Mutating a nanobody against acylphosphatase

The target is acylphosphatase from Acidobacteriota: MGRRNCPPGFHGRTRHLRRKKGDASATIFGLVSETRLAKRYFVSGTVQGVGYRFFTQRAAEKLGIGGFVRNLWDGRVEVLAIGTPEQHKELRRLLERGPIGSDVTVVLEEPAAVEAQYEGGFVIHPSA

The starting binder is a nanobody, numbered sequentially along its chain: EVQLVESGGGLVQAGGSLRLSCVASGITVSENYLAWYRQPPGNERDWVATIFRERAGYADSVKGRFTVSRDNAKNTLYLQMNSLEPEDTATYYCWDANSDIWGQGTLVTVSS

Every structure and outcome here is a model's prediction, and none comes from an experiment.

Is A to L at position 97, in the binder's CDR3, deleterious to binding? Yes, it is predicted to be. A97 lies against the target's F54 and makes a backbone hydrogen bond to target R53. Leucine keeps F54 and reaches target I124, but the hydrogen bond goes, and the binder's W95 loses I124. The extra bulk probably pushes the loop out of place, despite some new contacts elsewhere. The starting design remains the incumbent, the best so far, on which each step builds.

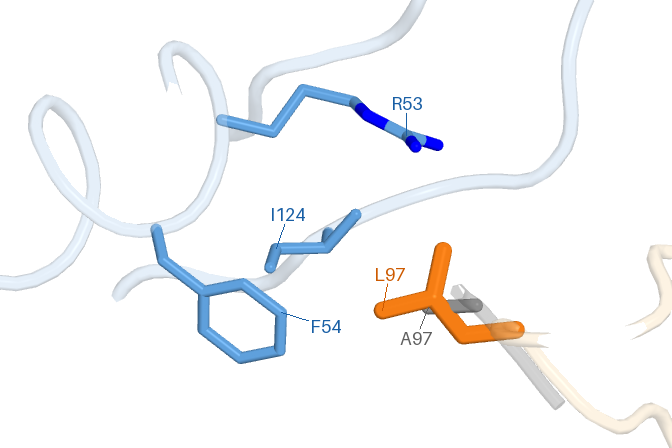
A to L at position 97 near target R53, F54 and I124, with the old side chain gray, the new one orange and target residues blue. Dashes in these pictures mark polar contacts in a single prediction; the text counts only contacts that most of the models share.

Does binding get worse or better with W to N at position 95 and N to W at position 98, both in CDR3? Far worse, the model predicts. The binder's W95 had covered target I124, H125 and P126, while its N98 met target F54. The variant cannot be placed reliably. Losing the broad tryptophan ring is a plausible cause, though the mutations are not tested separately.

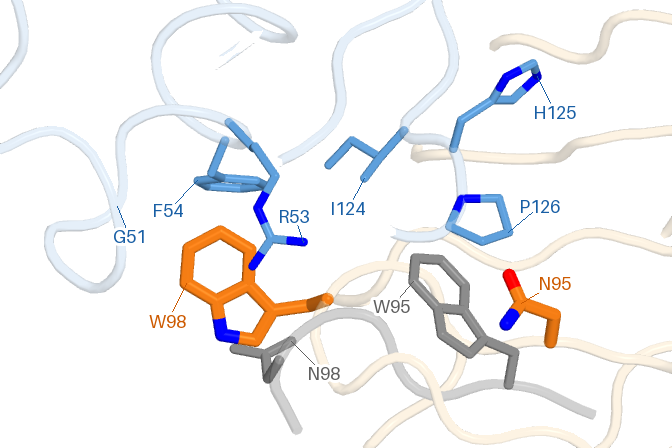
W to N at position 95 and N to W at position 98, with target R53, F54, I124, H125 and P126.

Do Y to F at position 33, T to Y at position 50 and N to I at position 98 leave affinity intact? No, predicted affinity drops sharply. In CDR1, the binder's Y33 had rested against target F54, Q57 and I124 and hydrogen-bonded to the I124 backbone. Phenylalanine lacks the hydroxyl for that bond. The other mutations add bulk at CDR2's T50, which had no regular partner, and remove N98's amide. No dependable complex emerges to separate these effects.

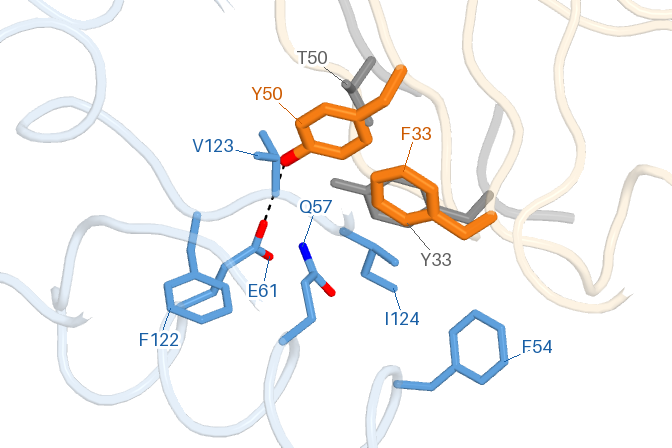
Y to F at position 33 and T to Y at position 50, with target F54, Q57, V123 and I124.

Are Y to S at position 33, T to S at position 50 and A to K at position 97 deleterious? Yes, severely so in the prediction. The binder lands differently: its S33 bonds to the backbone of target T105, its S50 grazes the target around V106, and its K97 forms a salt bridge with target E96. These contacts apparently cannot replace the original ones around F54 and I124.

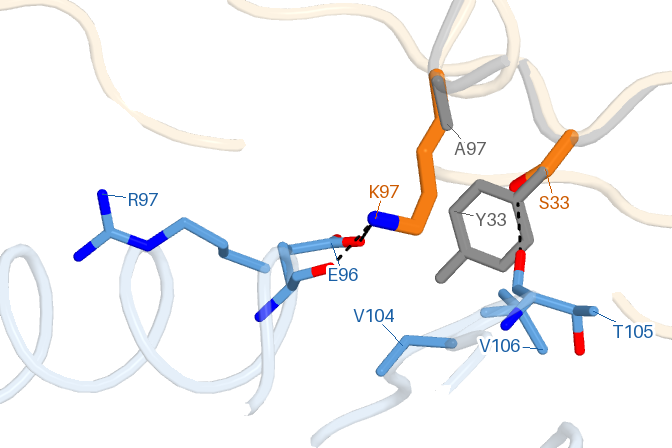
A to K at position 97 and Y to S at position 33 near target E96, V104 and T105, with the old binder laid onto the new pose.

Is binding worse or better with W to D at position 95 and D to A at position 100? Much worse, most likely. The binder trades its large ring over target I124 to P126 for a small charged group, and loses the CDR3 side chain that hydrogen-bonded to target S127. The model finds no convincing arrangement, and either loss could contribute.

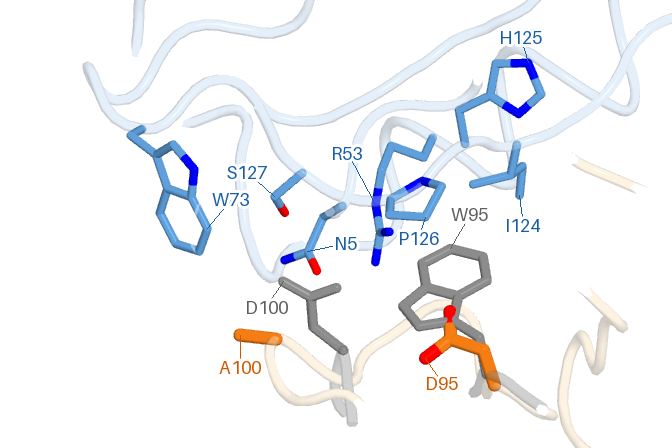
W to D at position 95 and D to A at position 100 near target I124 to S127, with the variant laid onto the earlier pose.

Does D to E at position 100 leave affinity intact? Predicted affinity actually increases. The binder's D100 hydrogen-bonded to target S127. Glutamate keeps that bond, adds one to the S127 backbone and forms a salt bridge with target R53. The charge is unchanged, so the gain probably comes from the reach of an extra methylene. This variant becomes the incumbent.

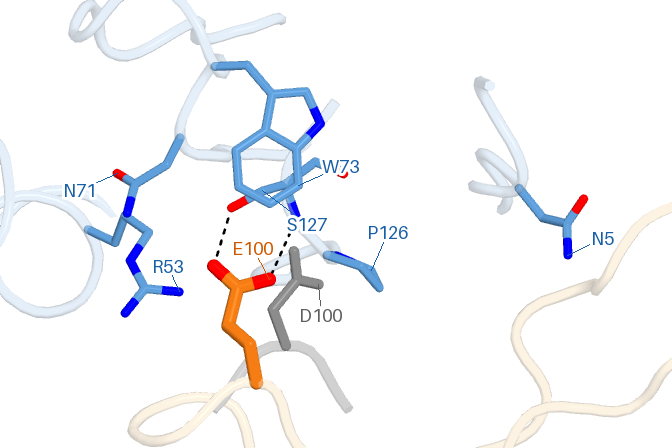
D to E at position 100, with target R53, P126 and S127.

Are W to S at position 95, N to S at position 98 and E to L at position 100 deleterious? Yes, predicted binding suffers greatly. The binder gives up its tryptophan, a light touch on target R53 and F54, and the glutamate linking R53 and S127. Leucine can supply neither salt bridge nor side-chain hydrogen bond. With so much removed from CDR3, the model cannot settle on a complex.

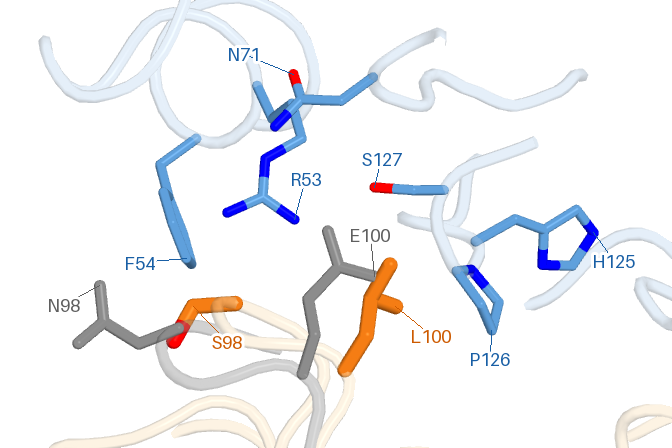
E to L at position 100 and N to S at position 98 near target R53, F54 and S127, with the variant laid onto the earlier pose.

Does binding worsen or improve with A to G at position 56 and G to L at position 57, both in CDR2? It most likely improves. The binder's G57 only brushed target G9, whereas leucine settles against target G121 and V123. As the binder adjusts, its Y33 also reaches V123, and its framework W47 meets target Q117 and Y118. Hydrophobic contact with valine is an attractive explanation, though G56, which has no regular partner, may help the loop bend. Both mutations are carried forward.

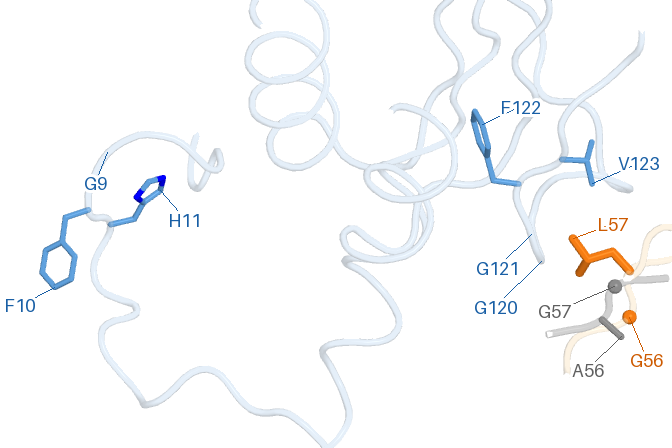
A to G at position 56 and G to L at position 57, with target G9, G121 and V123.

Is affinity intact after T to D at position 28, L to G at position 57 and A to G at position 97? No, it is expected to drop. The binder loses its leucine contact with target G121 and V123. Its G97 keeps the backbone bond to target R53 but has no methyl group to offer F54. Position 28, in CDR1, has no lasting contact either way, so the lost nonpolar contacts are the likelier cause.

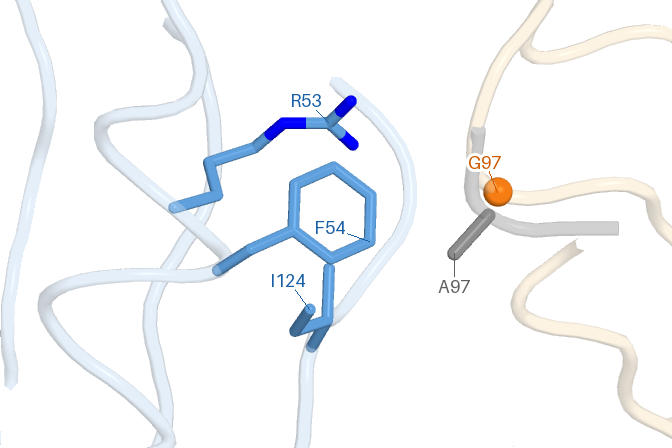
A to G at position 97, with target R53, F54 and I124.

Are T to S at position 50 and W to Y at position 95 deleterious? Yes, according to the model. Either residue at binder position 50 only skims target V123. The binder's Y95 retains target P126 but lets go of I124 and H125, and its Y33 and W47 also lose contacts. A single ring seems too small to span this stretch.

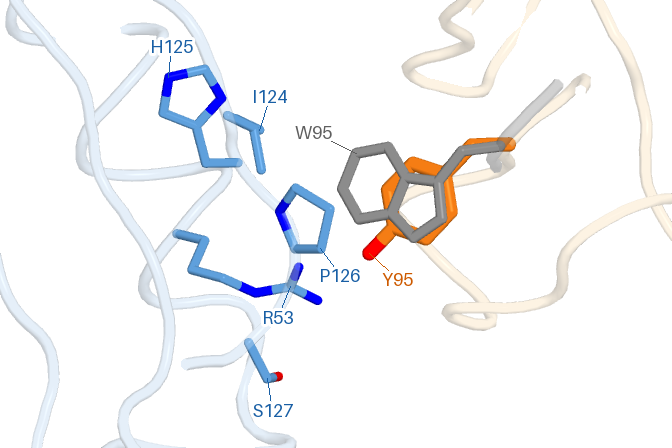
W to Y at position 95, with target I124, H125 and P126.

Is binding worse or better with T to S at position 28, G to L at position 56 and L to H at position 57? Worse, most likely. Binder positions 28 and 56 still find no regular partner. The more polar histidine sits only loosely by target G121 and V123, and the binder's Y33 slips off V123. Weaker hydrophobic contact may be responsible, as may a stiffer loop without glycine.

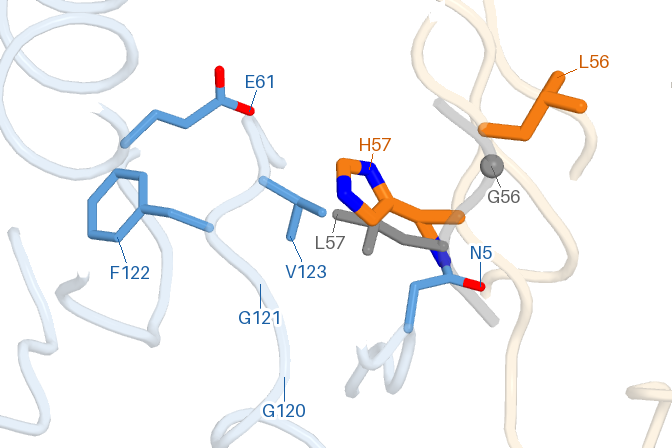
L to H at position 57 and G to L at position 56, with target E61, G121, F122 and V123.

Do Y to F at position 33 and L to S at position 57 preserve affinity? No, computed affinity falls steeply. The binder's F33 still meets target Q57 and I124, but loses F54, V123 and the bond to the I124 backbone. Its S57 hardly reaches target G121 and V123. The hydroxyl looks important, although the loss of leucine clouds its share of the effect.

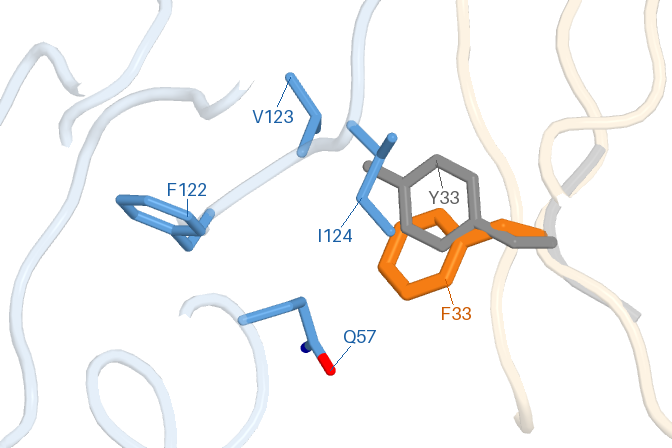
Y to F at position 33 near target Q57, V123 and I124, with the old binder laid onto the new pose.

Is A to F at position 59, in CDR2, deleterious? No, it is predicted to be about neutral. The ring turns the alanine's faint contact with target Q117 into a full one, but the binder's W47 loses that same residue. One contact seems simply to replace another, and the incumbent stays.

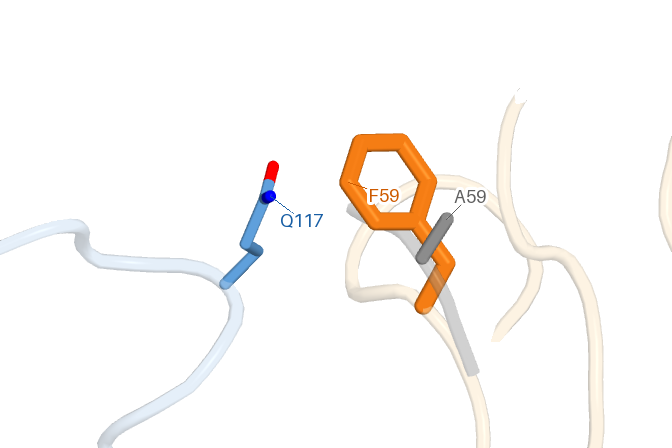
A to F at position 59, with target Q117.

Does binding get worse or better with S to E at position 30, N to S at position 32 and N to R at position 98? Better, the model suggests. The binder's R98 lies against target F54, which N98 had only grazed, and arginine's long chain and flat charged end suit an aromatic ring. Neither CDR1 position makes a lasting contact, and the binder's Y33 and W47 shed some of theirs, so the contacts explain the gain only partly. All three mutations enter the incumbent.

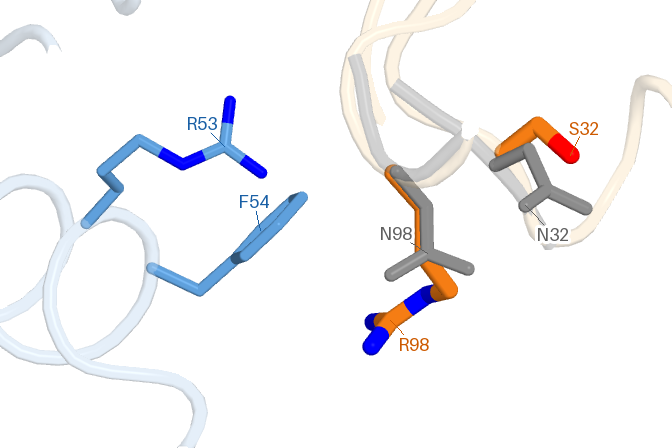
N to R at position 98 and N to S at position 32, with target R53 and F54 and the old binder laid onto the new pose.

Does A to V at position 97 leave affinity intact? No, modelled affinity declines. Like leucine, the binder's valine touches target F54 and I124 but forfeits the backbone bond to target R53. Even this modest branched side chain appears to displace the loop.

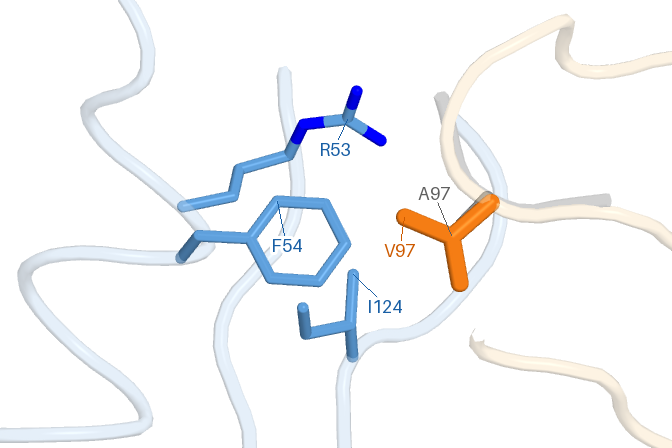
A to V at position 97, with target R53, F54 and I124.

Is A to E at position 97 deleterious? Yes, strongly, by prediction. The glutamate forms a salt bridge with target R53, but the backbone bond disappears. The binder's Y33, W95 and R98 lose target Q57, I124 and F54 respectively, and its D60 comes near the like-charged target E119. The salt bridge apparently cannot pay for this rearrangement.

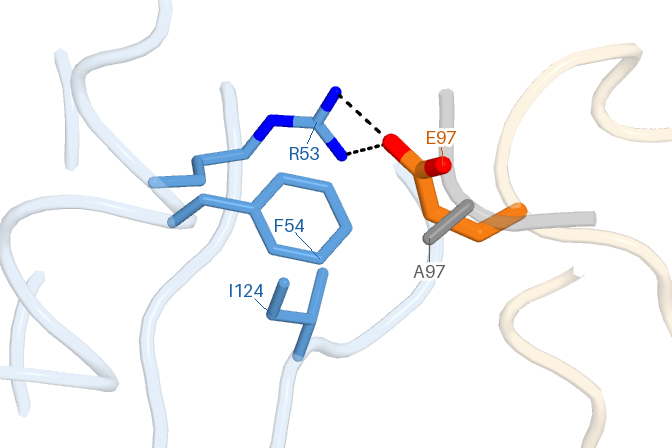
A to E at position 97, with target R53, F54 and I124.

The best design overall carries E30, S32, G56, L57, R98 and E100. Its interface is modelled with confidence, and it is predicted to bind far better than the starting design.

Its sequence is: EVQLVESGGGLVQAGGSLRLSCVASGITVEESYLAWYRQPPGNERDWVATIFRERGLYADSVKGRFTVSRDNAKNTLYLQMNSLEPEDTATYYCWDARSEIWGQGTLVTVSS

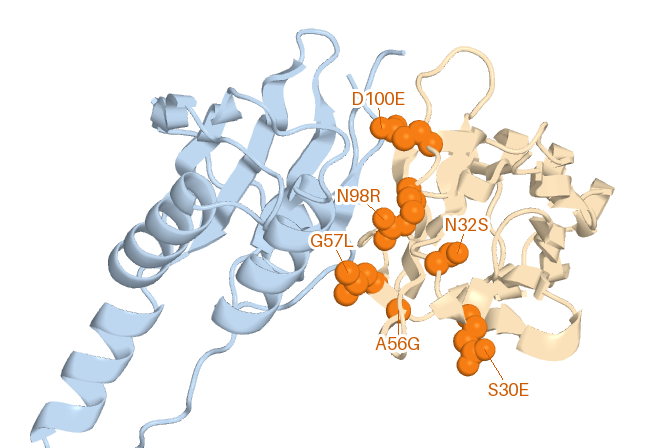
The final complex, with the target pale blue, the binder pale orange and side chains that differ from the start as orange spheres.

The predictions favor a binder that covers the target's strand at V123 to H125, the following P126 and S127, and the helix bearing R53 and F54. On the binder, they favor tyrosine at 33 for its ring and its bond to the target's backbone, tryptophan at 95 for breadth, alanine at 97 for a close fit, and glutamate at 100 to reach both target R53 and S127. Leucine at 57 against target V123 and arginine at 98 against target F54 also look useful, though each arrived with other mutations. The binder's Y37, W47, R55 and W102 contribute contacts but were never varied.

The predictions argue against shrinking binder position 95, removing the hydroxyl at 33, or putting a small or polar residue at 57, all on evidence from combined mutations. The clearest warning is against enlarging 97, where every larger residue tried loses the backbone bond to target R53 and is predicted to bind worse.